Target, the head-to-tail stopper: MSTIPGWLLRHTVTIEAYIGDSAYSPLYAAPVTARAFVEEKVRTVRNRDGEEVVSSTTVYLLPTQDCPPESRVTTHTGRTASVITSALHDGGGLPTPDHREVTLT

Starting antibody Fv: VH: QVQLVQSGAEVKKPGSSVKVSCKASGGTDTNYAIHWVRQAPGQGLEYLGYIFLALGIKNYNEKFKGRVTITADKSTSTAYMELSSLRSEDTAVYYCARLLPHNPYDDDAYWGQGTMVTVSS VL: DVVMTQSPLSLPVTLGQPASISCRSSQSIVDDDGENNLYWFQQRPGQSPRRLIYKASNRASGVPDRFSGSGSGTDFTLKISRVEAEDVGVYYCMQNLHGPTTFGQGTKLEIK

Folding the sequences together gives this model.
Amino acid sequence: MSTIPGWLLRHTVTIEAYIGDSAYSPLYAAPVTARAFVEEKVRTVRNRDGEEVVSSTTVYLLPTQDCPPESRVTTHTGRTASVITSALHDGGGLPTPDHREVTLT
Amino acid sequence: QVQLVQSGAEVKKPGSSVKVSCKASGGTDTNYAIHWVRQAPGQGLEYLGYIFLALGIKNYNEKFKGRVTITADKSTSTAYMELSSLRSEDTAVYYCARLLPHNPYDDDAYWGQGTMVTVSS
Amino acid sequence: DVVMTQSPLSLPVTLGQPASISCRSSQSIVDDDGENNLYWFQQRPGQSPRRLIYKASNRASGVPDRFSGSGSGTDFTLKISRVEAEDVGVYYCMQNLHGPTTFGQGTKLEIK
Repeated sequence: MSTIPGWLLRHTVTIEAYIGDSAYSPLYAAPVTARAFVEEKVRTVRNRDGEEVVSSTTVYLLPTQDCPPESRVTTHTGRTASVITSALHDGGGLPTPDHREVTLT
Repeated sequence: QVQLVQSGAEVKKPGSSVKVSCKASGGTDTNYAIHWVRQAPGQGLEYLGYIFLALGIKNYNEKFKGRVTITADKSTSTAYMELSSLRSEDTAVYYCARLLPHNPYDDDAYWGQGTMVTVSS
Repeated sequence: DVVMTQSPLSLPVTLGQPASISCRSSQSIVDDDGENNLYWFQQRPGQSPRRLIYKASNRASGVPDRFSGSGSGTDFTLKISRVEAEDVGVYYCMQNLHGPTTFGQGTKLEIK
């Protein structure tokens, strides 16, 4: 079992984790900075409602980094986007290193 | 013991392409990157880019981004570097290497034997 | 790009005497964990490079203890306490914190 190497995570992003909704707006935790690898990559993913949507950006994070769907992420280039999917990949006997993979709008 | 074994020397004409292979011994582990570095005769080391095998994550030195393509086949633990639109200045020994530890318990580095690519008319 | 500047570029040394090679980066190469992302490689004549030092000060397996690395931030040094004939070659520093990975120009160590 291995974790995604830290040297691969060369970017810094800001994550405002989604924690729920008020009556009229989403609620976010305080911003935290995190090491990441940001890949500009167009792909089709399914959101929490099961709808197919287009993501422009994939972010690789440490497996311990909290970043649920609907969170706001500001990339190292200054662009702020919403999290569509957040998947924890724990190696579990697979060759892939442990990481969290996040897709952004 | 891990070894990186590269394909043999190549002589190429200007304007053509070369593809160098780099096979890692050591079984099924893909949790590392293969880096590509070149060295022109009598000159220093110049970095080209890498591929992290497990996730297919690539990064290129912008100096070469339009001409270099790095790929890999995880099933054979083999990385490839292709350099297109060759010029005489691309004459160099091309190395593949595992330069960096990919976890705190594996801090070894390995270099391939090098592949001489000669570009001449 | 982070520029890695080595000094001197040519280093003639008498056998048994110390040698010191400087490497300076154009910006800090200390990561968020406080680690210096500085590596030293040795290339003997006609051979592939081999790693001597990782993370500024850690000697790689099989490297004699006469080699030591030091420094932090932007200024780093490789020292050889007593130069031997087998130490002839070119020494490179490398950083891998900021993309792309960059090398110093090399320091050619010769026995005079």

The site combines the target's N-terminal stretch, including a short helix carrying W7 and L8 and the nearby R10, with strand residues R35, F37, Y60 and H99 and the loop around P97. Binder residues are marked HC (heavy chain) or LC (light chain) and numbered sequentially along each chain. All structures and binding outcomes here are computational estimates, and none has been measured.

Round 1 makes three replacements: Y to V at position 50 and F to I at position 52 in HC CDR2, and N to W at position 96 in LC CDR3. Predicted affinity is lower than at the start. Originally, HC Y50 and F52 together cover target P5, W7, L8 and P97, and LC N96 hydrogen-bonds to target R10. The variant cannot be placed reliably. Losing two aromatic rings may be responsible, but the three effects cannot be separated.

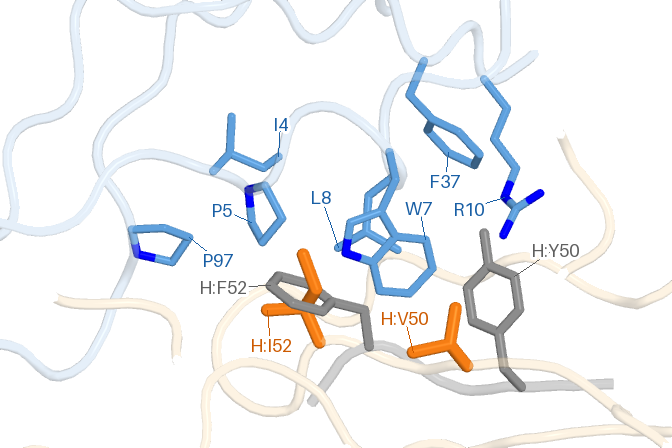
HC Y to V at position 50 and F to I at position 52, with old side chains gray, new ones orange, and target residues including P5, W7, L8 and P97 blue. Each close-up shows one of several predicted models, with close polar atoms joined by dashes; the description keeps to bonds found in a majority of the models.

Round 2 changes I to L at position 57 in HC CDR2. The modelled interface improves, and this variant becomes the incumbent. Both side chains rest against target L8, F37 and Y60, so the contacts alone do not explain the gain. Leucine branches farther from the backbone and may fit this hydrophobic patch more comfortably.

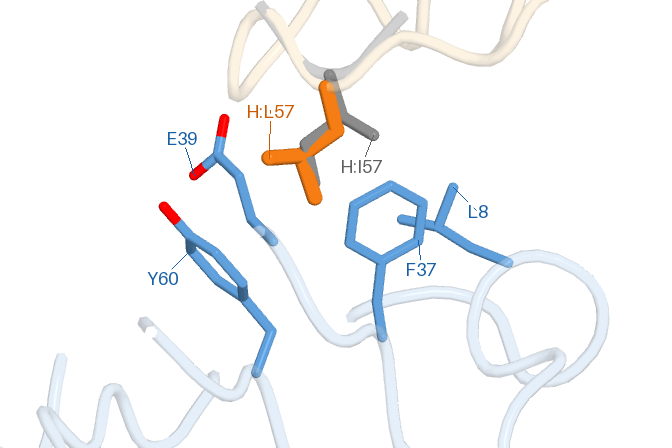
HC I to L at position 57, with target L8, F37, E39 and Y60.

Round 3 combines A to Q at position 54 in HC CDR2, L to T at position 100 in HC CDR3, and N to G at position 96 in LC. The result is a large predicted loss. In the incumbent, HC A54 meets target P97, HC L100 lies against target W7, and LC N96 bonds to target R10. No dependable pose emerges afterward. Crowding, reduced nonpolar contact and a missing hydrogen bond could each contribute.

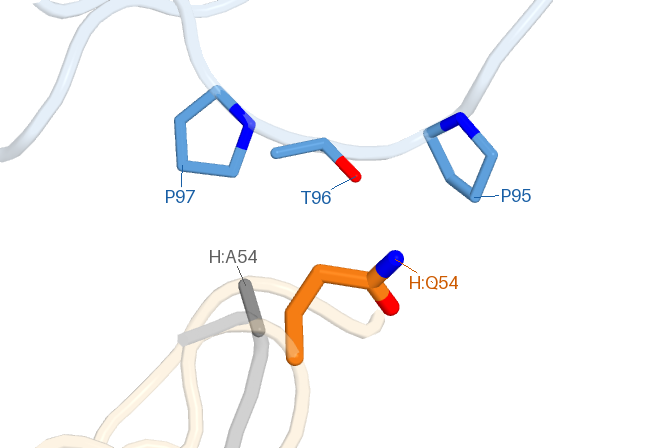
HC A to Q at position 54, overlaid on the earlier pose beside target P95, T96 and P97.

Round 4 tries L to N at position 57 in HC, which is computed to be strongly unfavorable. The leucine's contacts with target L8, F37 and Y60 give way to an uncertain placement of the binder. Asparagine is similar in size, so its polarity is the likely problem.

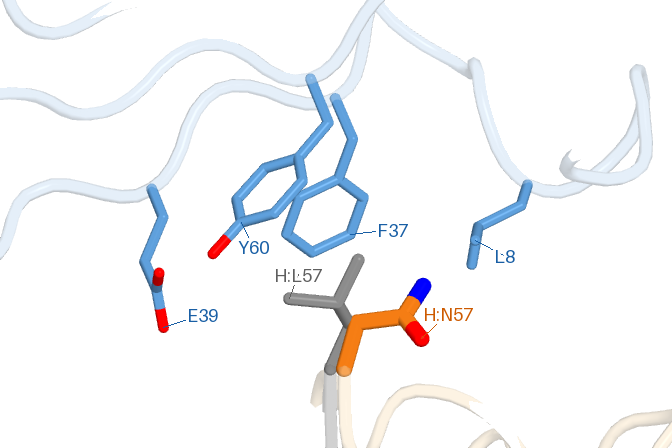
HC L to N at position 57, overlaid on the earlier pose beside target L8, F37 and Y60.

Round 5 changes F to H at position 52 in HC. By the model, the variant is much less likely to bind. Phenylalanine sits among target P5, L8 and P97, whereas histidine yields no trustworthy complex. A smaller, more polar ring probably serves these nonpolar neighbors poorly.

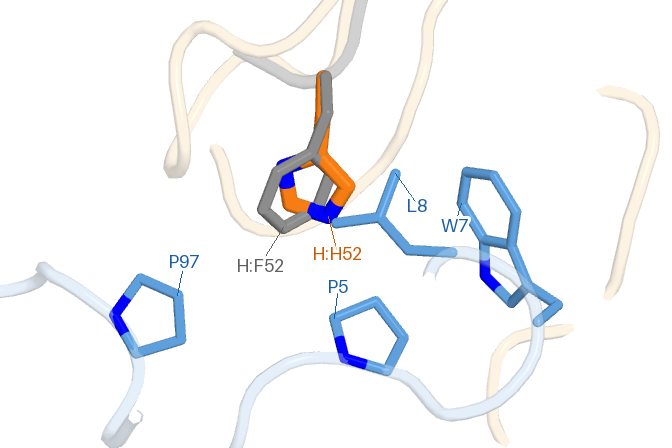
HC F to H at position 52, overlaid on the earlier pose beside target P5, W7, L8 and P97.

Round 6 tests L to I at position 100 in HC. Predicted affinity is essentially unchanged, and leucine stays. Either isomer contacts target W7, suggesting some freedom in hydrophobic shape here.

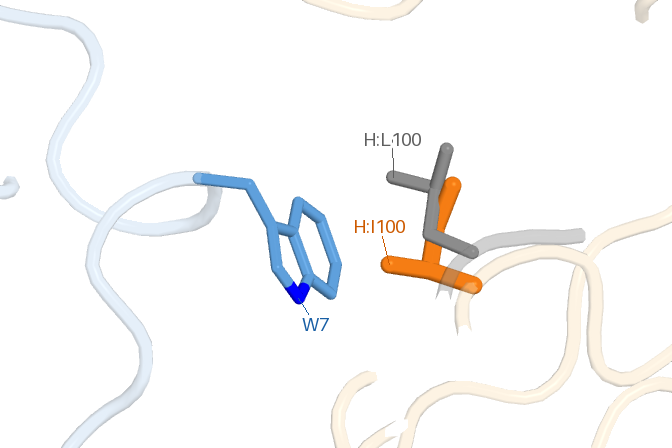
HC L to I at position 100, with target W7.

Round 7 changes A to L at position 33 in HC CDR1, and the modelled interface deteriorates sharply. Alanine lies directly against target W7, and with leucine the binder has no reliable placement. There is probably room for only a small side chain beside the indole.

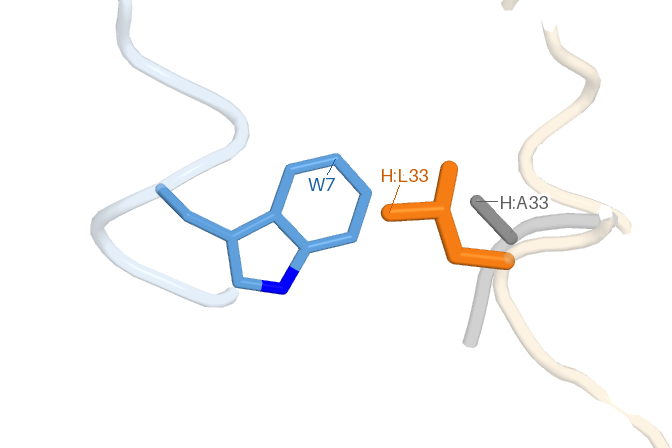
HC A to L at position 33, overlaid on the earlier pose beside target W7.

Round 8 tests P to D at position 100 in LC CDR3. A large predicted gain makes this the incumbent. Proline has no persistent target contact, while aspartate forms a salt bridge with target R10. HC N59 and LC H98 also come against that arginine, and LC H98 gains a hydrogen bond to target R35, although HC L55 loses target P97. The charge pairing plausibly organizes this edge of the interface.

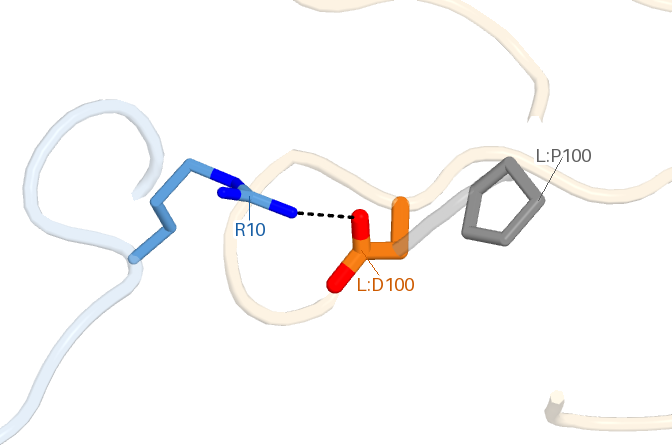
LC P to D at position 100, with target R10.

Round 9 applies L to N at position 57 in HC to the new incumbent. Predicted affinity is far lower. This time a pose is available: asparagine keeps target L8 and F37 but loses Y60, while HC L55 regains target P97. The patch appears to need a nonpolar partner in both backgrounds.

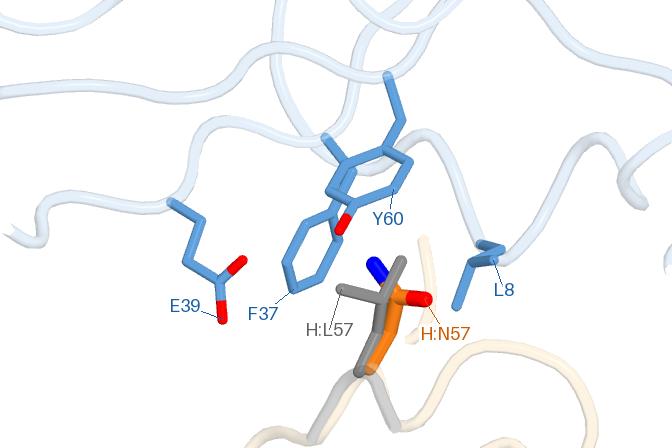
HC L to N at position 57, with target L8, F37, E39 and Y60.

Round 10 changes H to Y at position 98 in LC CDR3. The computed effect is neutral, so the incumbent stands. Tyrosine still lies against target R10 and R35 but lacks histidine's hydrogen bond to R35, and HC L55 loses target Y60. That hydrogen bond seems dispensable with the larger ring present.

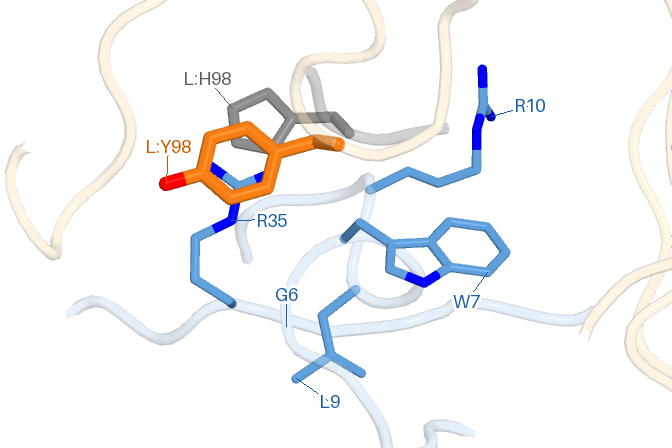
LC H to Y at position 98, with target W7, R10 and R35.

Round 11 joins P to D at position 101 and H to D at position 102 in HC CDR3 with H to Y at position 98 in LC. The modelled interface improves, and all three carry forward. Neither original HC residue holds a steady target contact. HC D101 still has none, but HC D102 touches target W7 and hydrogen-bonds to it. LC Y98 also reaches W7, again without the bond to target R35. HC P104 picks up target S2, while HC N31 loses target S2 and P97, and HC L55 loses target Y60. Since the tyrosine alone is neutral, the aspartates probably contribute, perhaps jointly with it, but neither is tested alone.

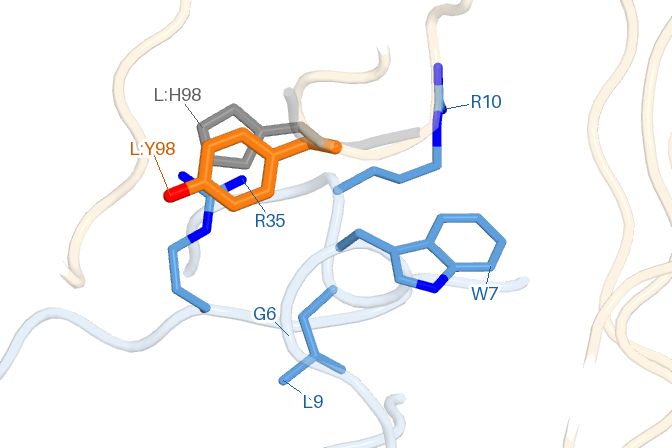
LC H to Y at position 98, with target G6, W7, L9, R10 and R35.

Round 12 tries H to I at position 35 in HC CDR1, giving a large predicted loss. Histidine only grazes target W7, and isoleucine makes no lasting contact. Elsewhere, target W7 loses its hydrogen bond with HC D102 and its contact with LC Y98. HC P104 leaves target S2, and HC N31 recovers its earlier contacts. The histidine may support the arrangement of loops around the tryptophan.

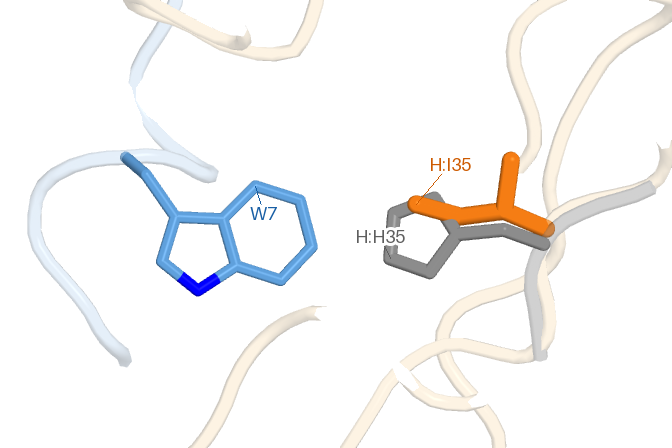
HC H to I at position 35, with target W7.

Round 13 combines F to Y at position 52 and G to D at position 56 in HC CDR2 with I to V at position 29 in LC CDR1. Predicted affinity holds about level, and none is kept. HC Y52 preserves the contacts with target P5, L8 and P97, HC D56 just brushes target E39, and LC position 29 has no steady contact either way. LC G99 gains a backbone-to-backbone hydrogen bond with target W7 as LC Y98 loses that residue. Tyrosine appears tolerated at HC 52, at least in this combination.

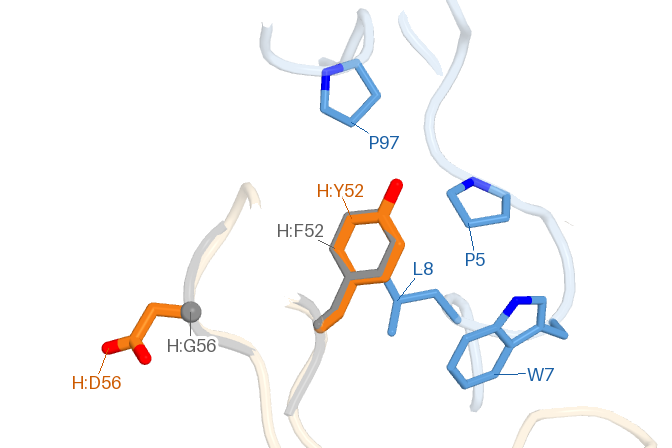
HC F to Y at position 52 and G to D at position 56, with target P5, W7, L8 and P97.

Round 14 makes three HC replacements: Y to H at position 50, F to V at position 52, and, in CDR3, Y to N at position 105. The set is computed to be highly unfavorable. In the incumbent, the first two rings cover target P5, W7, L8 and P97, while HC Y105 only skims target S2. The variant has no convincing pose. Loss of broad aromatic surface is a plausible cause, though no single replacement can be blamed.

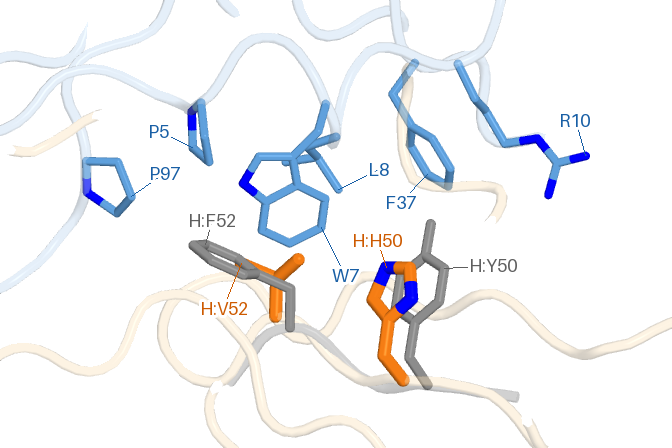
HC Y to H at position 50 and F to V at position 52, with target P5, W7, L8 and P97.

Round 15 changes L to M at position 57 in HC. The variant is less likely to bind, by the model, and leucine stays. Methionine retains target L8, F37 and Y60 and adds I4, while HC N31 regains target P97. The added contacts do not explain the decline, which may reflect the cost of holding a more flexible side chain in place.

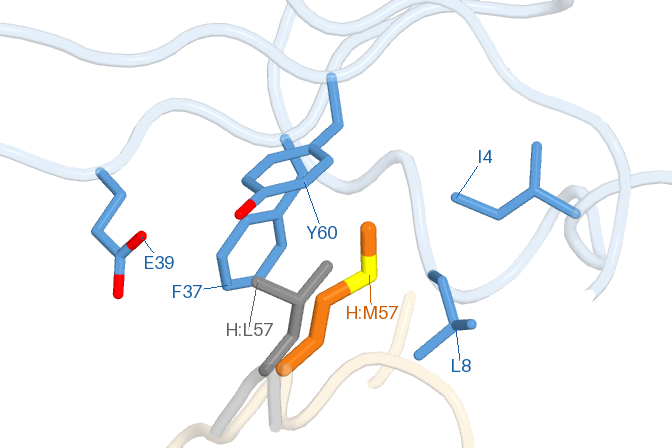
HC L to M at position 57, with target I4, L8, F37 and Y60.

The best design in the series comes from round 11. It carries HC L57, D101 and D102 with LC Y98 and D100, and has a confidently modelled interface and much higher predicted affinity than the start.

Final sequence: VH: QVQLVQSGAEVKKPGSSVKVSCKASGGTDTNYAIHWVRQAPGQGLEYLGYIFLALGLKNYNEKFKGRVTITADKSTSTAYMELSSLRSEDTAVYYCARLLDDNPYDDDAYWGQGTMVTVSS VL: DVVMTQSPLSLPVTLGQPASISCRSSQSIVDDDGENNLYWFQQRPGQSPRRLIYKASNRASGVPDRFSGSGSGTDFTLKISRVEAEDVGVYYCMQNLYGDTTFGQGTKLEIK

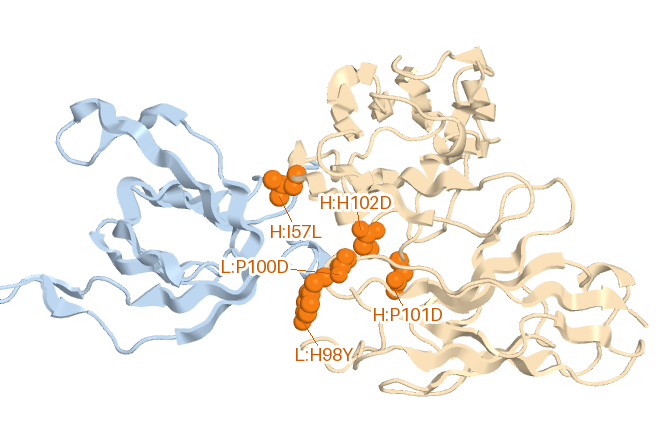
The whole final complex, with the target pale blue, the binder pale orange, and side chains that differ from the start as orange spheres.

The predictions favor a binder that surrounds target W7 without crowding it. That means a small residue at HC 33, leucine or isoleucine at HC 100, and retention of HC Y50 and H35. A hydrogen-bonding aspartate at HC 102 is favored as part of a set with HC D101 and LC Y98. The nonpolar surface around target L8 prefers a six-membered aromatic ring at HC 52 and leucine at HC 57, with HC L55 covering target I4, P97 and H99.

The basic edge at target R10 and R35 favors acidic partners and a histidine or tyrosine ring at LC 98. Aspartate at LC 100 gives the clearest single predicted gain, although its salt bridge is not among the final model's main contacts. In that model, HC N59 and LC Y98 meet target R10, and LC D32 pairs with target R35. The predictions argue against bulk at HC 33, isoleucine at HC 35, histidine at HC 52, asparagine or methionine at HC 57, and combinations that replace both HC Y50 and F52 with smaller residues.